# Substitution Trials on a Three-Helix Minibinder Against a DUF721 Domain

The target is a DUF721 domain-containing protein from Chloroflexota, and the sequence shown may be only one domain of it.

Target sequence: MSERRQRTTKPEQVGQLLPEAARALGLEGELRLARRSTAFNALLATLAPTLAGHCALVSIERGEMIIDVETSAAAQELHLRGREITTAFSGLPEGERTHGLHVRVVPPKGSHL

The binder is a minibinder of 77 residues, built from three helices.

Starting design: HSEEKMLKEIIKIIKEIIKYAKINEKKADKLMVKVKKHLEEEGSEKARELLSIIDKMEEMPLDEREELLPEMEEVLQ

Every structure and every outcome here was computed, and no binding has been tested in the laboratory.

In the starting model, the binder lay against the target with helices 1 and 2, while helix 3 made no listed contact. Along helix 1, binder I13 sat among target P19, A21, A22 and L31. Binder E16 formed a salt bridge with target R35, Y20 rested on target A34 and S37, and I23 reached S37, T38 and N41. Binder E9 hydrogen-bonded to the backbone of target E20 and A21, although its negative charge also lay close to that of E20. On helix 2, binder K34 paired with target E30 and touched L27, L31 leaned on E30, and H38 met L25.

Each trial below changed the current lead, meaning the best design up to that point.

## 1. K8R + L31M

Against the target, the K8R + L31M form was predicted to perform better than the current lead, and both substitutions were carried forward. Binder L31 had touched only target E30. M31 kept that contact and added L27 and L31 of the target. Position 8 touched nothing before or after. Methionine's long, flexible, apolar side chain probably suited this greasy patch, though the two substitutions were not tested apart. Nearby, binder I13 gained target L25, and K34 gained a hydrogen bond to the backbone of G26.

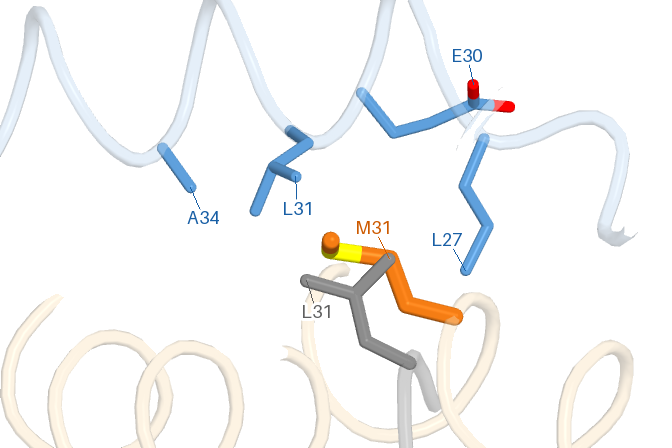
Close-up of L31M, with the old side chain in gray, the new one in orange and target residues L27, E30, L31 and A34 in blue. These views use one predicted model apiece and draw its polar contacts as dashes; some don't hold up in repeat predictions, and the text doesn't count them.

## 2. I10V + E16R

Given I10V + E16R, the variant was expected to fall short of the current lead in binding the target, so neither substitution was kept. Binder E16 had touched target L31 and R35 and formed a salt bridge with R35. R16 still reached both residues, but it set one positive charge beside another, and that repulsion is a likely reason for the loss. V10, one carbon shorter than isoleucine, gave up a slight contact with target L25. Its share of the result cannot be separated.

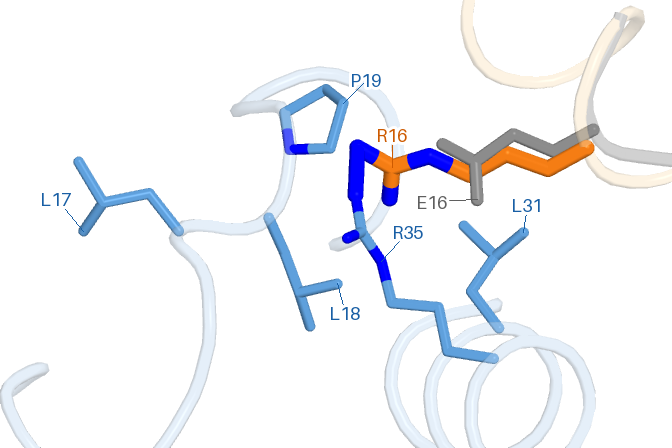
Close-up of E16R beside target residues L17, L18, P19, L31 and R35.

## 3. K27Y + M31R

According to the structural model, K27Y + M31R greatly decreased binding to the target, and the lead stayed unchanged. Binder M31 had rested on target L27, E30 and L31. R31 formed a salt bridge with E30 and touched L33, but it lost both L27 and L31. Y27 settled on target V58, where K27 had made only slight contact. The whole binder also took up a different pose. A charged group may have been a poor substitute for methionine's apolar contacts, even with a new salt bridge.

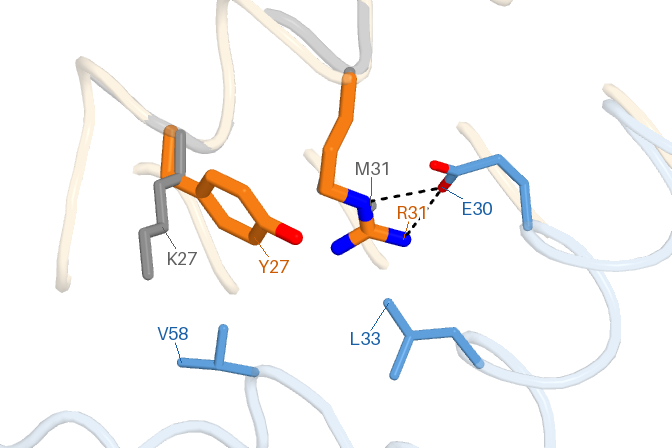
Close-up of M31R and K27Y, with the old binder laid onto the new pose and target residues E30, L33 and V58 shown.

## 4. E9I + I13N + E16Q + Y20F

The predicted affinity of the E9I + I13N + E16Q + Y20F variant, set against the current lead, came out far behind, and all four substitutions were dropped. In the lead, these positions formed much of helix 1's contact surface: E9 on target P19 and A21, I13 on a broad apolar patch, E16 on L31 and R35, and Y20 on A34 and S37. The variant's placement on the target was too uncertain to compare contacts. One plausible factor was I13N, which put a polar side chain where an apolar one had sat, but the trial cannot assign blame.

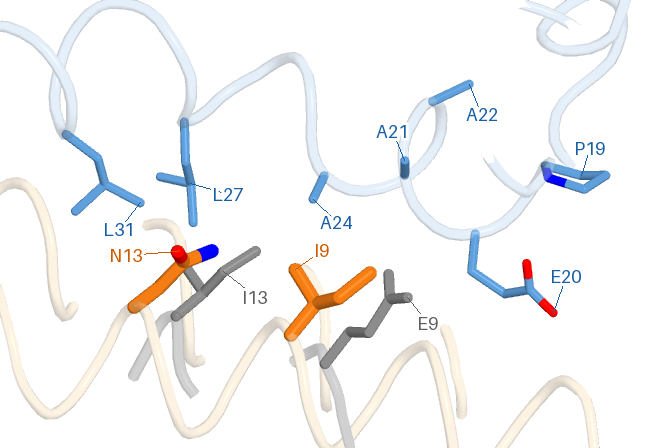
Close-up of I13N and E9I near target residues P19, E20, A21, A22, A24, L27 and L31.

## 5. E9Q + Y20F

Once E9Q + Y20F was made, the binder was predicted to grip the target about as tightly as the current lead did, so the lead was retained. Q9 kept its contact with target A21 and a hydrogen bond to that residue's backbone, but lost P19 and the bond to the backbone of E20. F20 still lay on target A34 and S37, just as Y20 had. Phenylalanine is tyrosine without the hydroxyl, so the aromatic ring probably supplied most of what mattered at position 20.

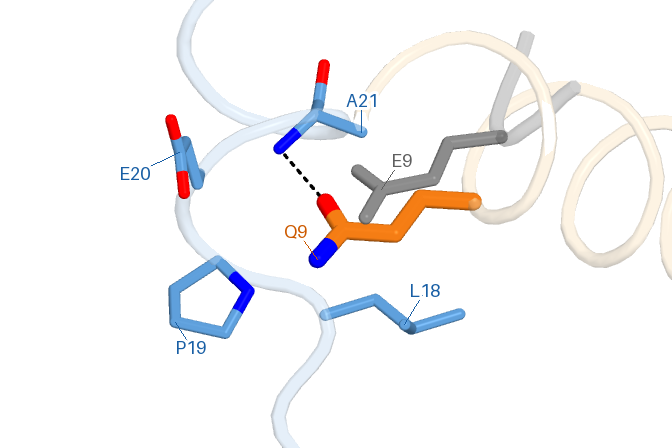
Close-up of E9Q beside target residues L18, P19, E20 and A21.

## 6. E16R + I23L + M31F + K34I

Against the target, the E16R + I23L + M31F + K34I form was predicted to perform far worse than the current lead, and nothing was carried forward. Before the change, binder K34 had paired with target E30, touched L27 and hydrogen-bonded to the backbone of G26. I23 had sat on target S37, T38 and N41. The model could not place the variant reliably, so its new contacts are unknown. Isoleucine cannot replace lysine's charge or hydrogen bond, which may have contributed. E16R again brought a positive charge to a site near target R35.

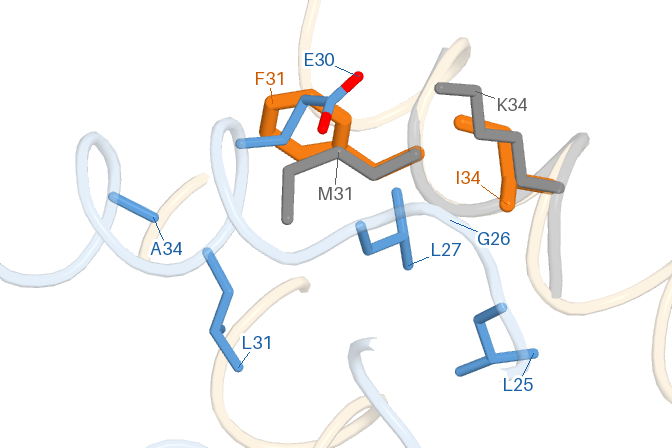
Close-up of M31F and K34I, with the variant laid onto the earlier design's pose and target residues L25, G26, L27, E30, L31 and A34 shown.

## 7. K12S + I13W + K27Y + V35I

Given K12S + I13W + K27Y + V35I, the variant was expected to fall far short of the current lead in binding the target, and the lead stood. W13 gave up target P19, A21, A22 and L25, kept L31, and picked up A24 and L27. I35 moved from target L25 to L27, and Y27 met L33. Position 12 had no lasting contact in either model. The pose shifted, and binder E9 lost its hydrogen bond to the backbone of E20. Tryptophan's bulk may have been too much for the space isoleucine had filled, though four changes were made together.

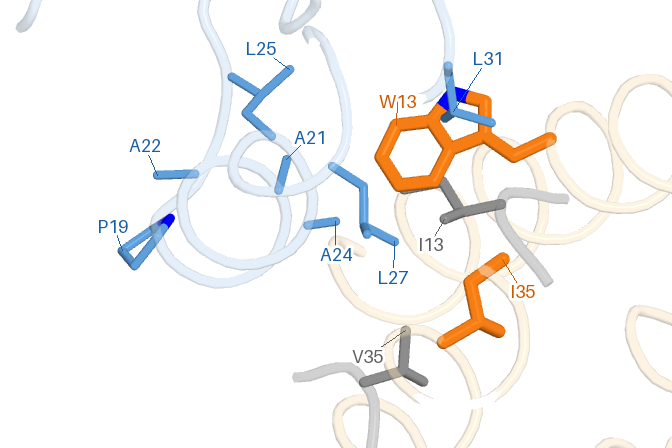
Close-up of I13W and V35I near target residues P19, A21, A22, A24, L25, L27 and L31.

## 8. E16I + K19D

According to the structural model, E16I + K19D increased binding to the target, and both substitutions joined the lead. I16 lost the salt bridge with target R35 but still touched R35 and L31. D19 came lightly against target T38, where K19 had made no lasting contact. An apolar side chain probably suited the neighboring L31 well enough to offset the lost charge pair. The gain was not free of cost: binder M6 lost target A24, and K34 lost its hydrogen bond to the backbone of G26.

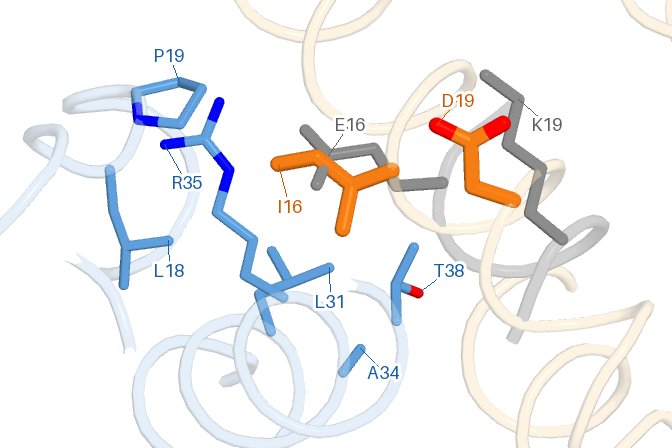
Close-up of E16I and K19D beside target residues L18, P19, L31, A34, R35 and T38.

## 9. I13V + I23T + N24F + K34R

The predicted affinity of the I13V + I23T + N24F + K34R variant, set against the current lead, came out ahead, and all four substitutions were kept. F24, in the loop after helix 1, touched target A56, L57 and V58, where N24 had touched nothing. T23 exchanged its helix contacts for a hydrogen bond to target N41 and contact with A56. V13 sat on target L25 and L31. R34 lost the salt bridge with E30 but kept L27 and hydrogen-bonded to the backbone of G26. The new apolar contact made by F24 is a plausible source of the gain, but no single change was isolated.

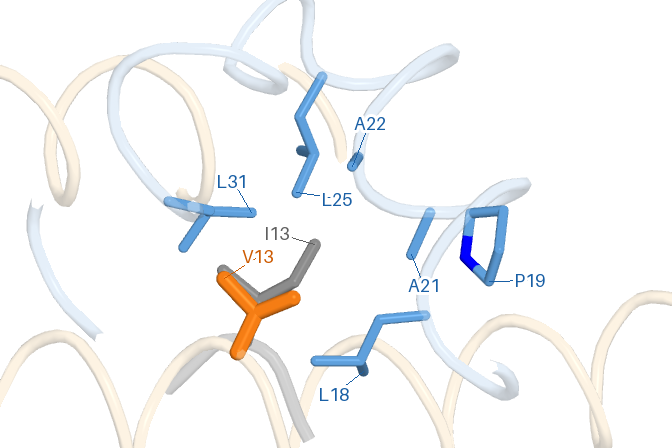
Close-up of I13V near target residues L18, P19, A21, A22, L25 and L31.

## 10. E9D + Y20I + F24L + H38F

Once E9D + Y20I + F24L + H38F was made, the binder was predicted to grip the target far more loosely than the current lead did, so none of the four was kept. L24 lost every contact F24 had made with the target strands. I20 kept target A34 but lost S37, and T23 lost its hydrogen bond to N41. D9 stayed close to E20 and A21, and F38 remained on L25. The loss of two aromatic rings, at positions 20 and 24, may explain much of the drop.

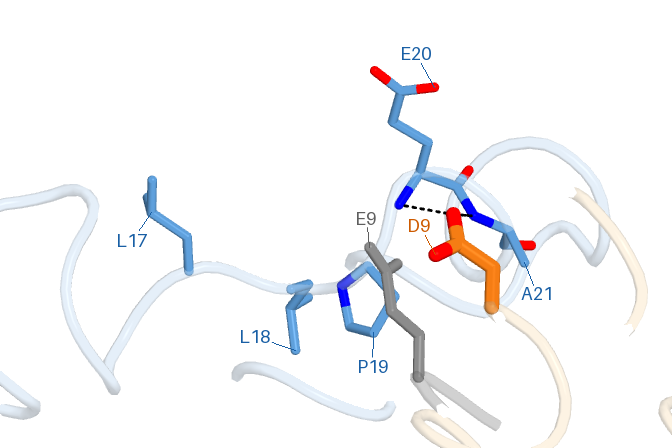
Close-up of E9D beside target residues L17, L18, P19, E20 and A21.

## 11. H1S + Q77N

Against the target, the H1S + Q77N form was predicted to perform on a par with the current lead, which was left as it was. These are the binder's two end residues, and neither touched the target before or after substitution. With no contact to gain or lost, a neutral result is unsurprising.

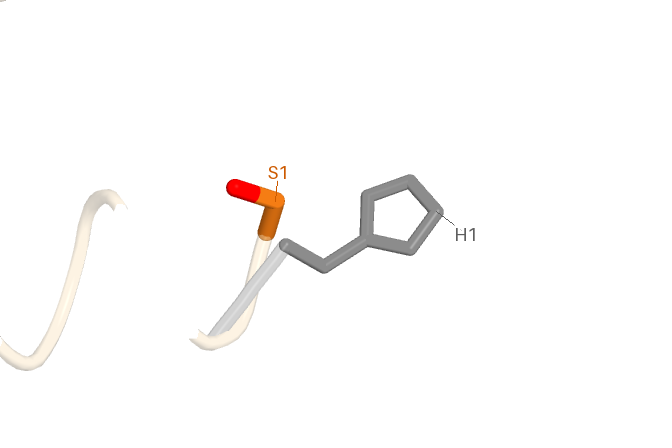
Close-up of H1S, with no target residue close enough to be drawn.

## 12. E9G + E59A

Given E9G + E59A, the variant was expected to equal the current lead in binding the target, and the lead remained in place. Binder E9 had touched target L18 and A21 and hydrogen-bonded to the backbone of A21, with its charge close to that of E20. G9, having no side chain, kept only slight contacts. E59, on helix 3, touched nothing in either form. Removing the like charge near E20 may have balanced the lost hydrogen bond. Binder K5 and I16 also gained target L17 and L18, respectively.

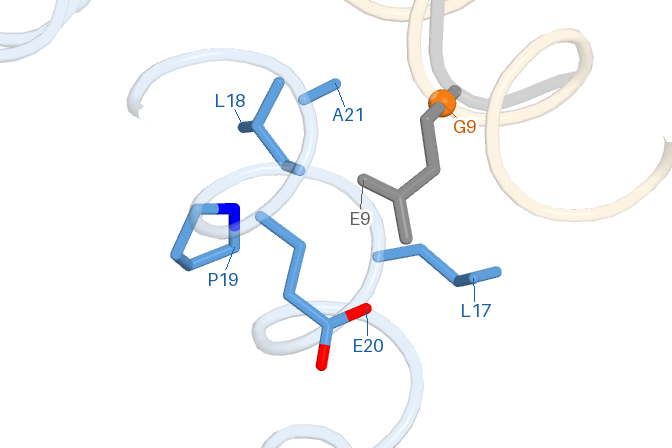
Close-up of E9G beside target residues L17, L18, P19, E20 and A21.

## 13. E9Q + F24I

According to the structural model, E9Q + F24I decreased binding to the target, and neither substitution was adopted. Q9 kept target L18, A21 and the hydrogen bond to the backbone of A21, and added a hydrogen bond to E20. I24 held on to A56 but lost L57 and V58. The smaller, non-aromatic side chain at position 24 is the likelier cause, since position 9 lost little, but the pair was not split.

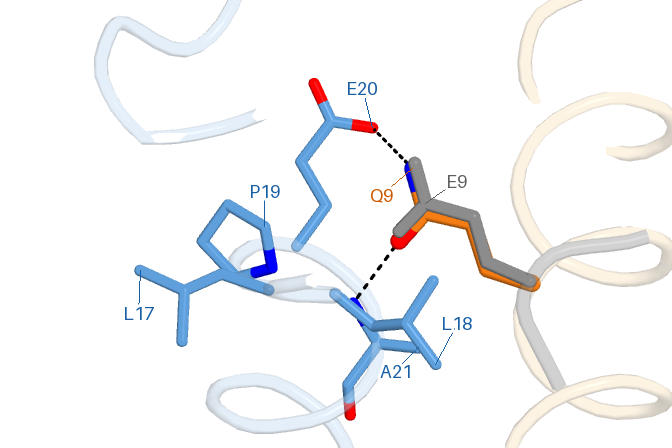
Close-up of E9Q beside target residues L17, L18, P19, E20 and A21.

## 14. D19R + Y20S

The predicted affinity of the D19R + Y20S variant, set against the current lead, came out far behind, and the lead was unchanged. S20 kept target A34 but lost S37, while R19 touched T38 as lightly as D19 had. Serine is small and lacks tyrosine's ring, which probably hurt. Binder M6 also lost target E20 and A24. E9 gained contacts with P19 and E20, but these evidently did not make up the difference.

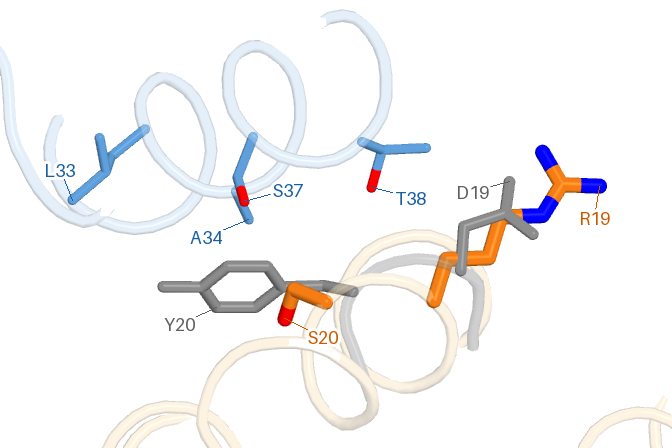
Close-up of Y20S and D19R near target residues L33, A34, S37 and T38.

## 15. E9M + I17F + M31W + R34W

Once E9M + I17F + M31W + R34W was made, the binder was predicted to grip the target far more loosely than the current lead did, and all four were discarded. In the lead, M31 covered target L27, E30 and L31, while R34 touched L27 and hydrogen-bonded to the backbone of G26. The variant had no reliable placement, so its contacts cannot be read. Three large aromatic side chains arriving together may have crowded the interface, but the cause remains open.

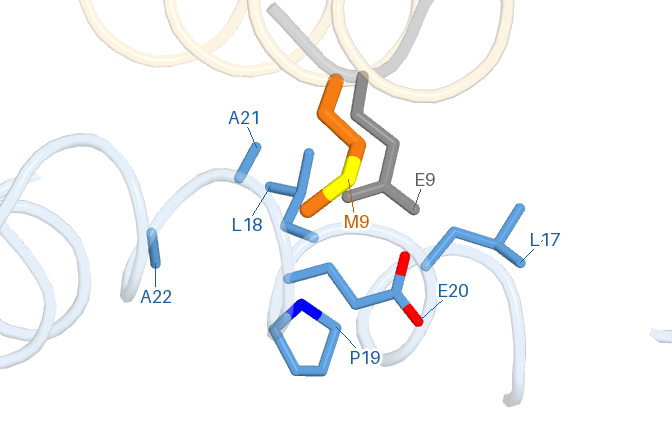
Close-up of E9M, with the variant laid onto the earlier design's pose and target residues L17, L18, P19, E20, A21 and A22 shown.

## 16. I10V + V13F

Against the target, the I10V + V13F form was predicted to perform far worse than the current lead, so neither substitution was kept. F13 held target L25 and L31 and even added A21 and A22. Elsewhere, binder M6 lost A24, E9 lost its hydrogen bond to the backbone of A21, and V10 lost a slight touch on A21. Phenylalanine's extra bulk may have disturbed its neighbors, so more contact at one position did not mean a better interface.

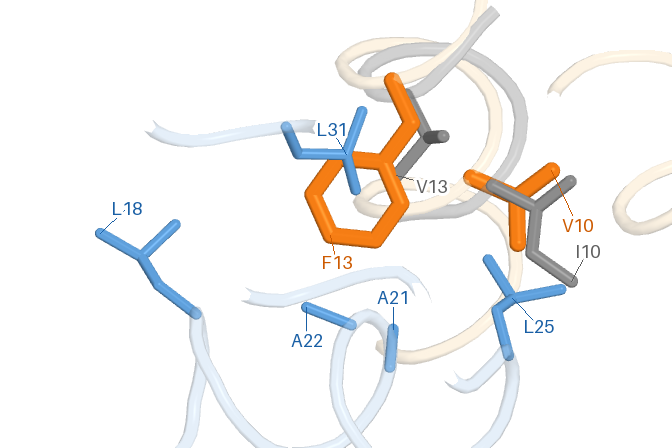
Close-up of V13F and I10V near target residues L18, A21, A22, L25 and L31.

## The final design

The best design was the lead from trial 9, carrying K8R, I13V, E16I, K19D, I23T, N24F, L31M and K34R. It was predicted to bind far better than the starting design, with a confidently modelled interface.

Final design: HSEEKMLREIIKVIKIIIDYAKTFEKKADKMMVRVKKHLEEEGSEKARELLSIIDKMEEMPLDEREELLPEMEEVLQ

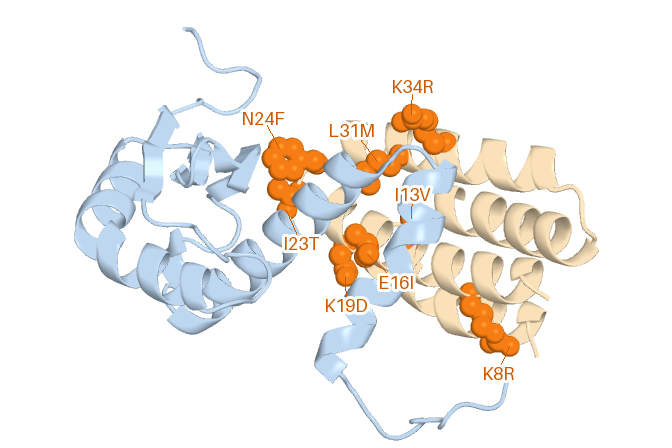
The whole final complex, with the target in pale blue, the binder in pale orange and the side chains that differ from the start as orange spheres.

## What this target wants from a binder

The predictions favor a largely apolar surface on helices 1 and 2, extended by an aromatic residue in the loop between them.

At binder position 13, facing target L25 and L31, they favor a mid-sized apolar side chain. Isoleucine and valine both appeared in leads, while asparagine, tryptophan and phenylalanine appeared only in much weaker combinations. At position 16, isoleucine suits target L31 and R35. Arginine is best avoided there, since it places like charges together.

Position 20 favors an aromatic ring over target A34 and S37. Phenylalanine matched tyrosine when paired with E9Q, whereas isoleucine and serine came with large losses. Position 24 favors phenylalanine against target A56, L57 and V58; leucine and isoleucine lost contacts there, always alongside other changes.

On helix 2, methionine at position 31 suits target L27, E30 and L31. Arginine, phenylalanine and tryptophan all featured in far weaker variants. Position 34 favors a long, positively charged side chain that can reach target L27 and the backbone of G26.

Position 9 looks forgiving: glutamine and glycine each appeared in a neutral pair. The binder's ends offer little leverage. Because most substitutions were tested in groups, these preferences are best treated as starting points for single-change tests.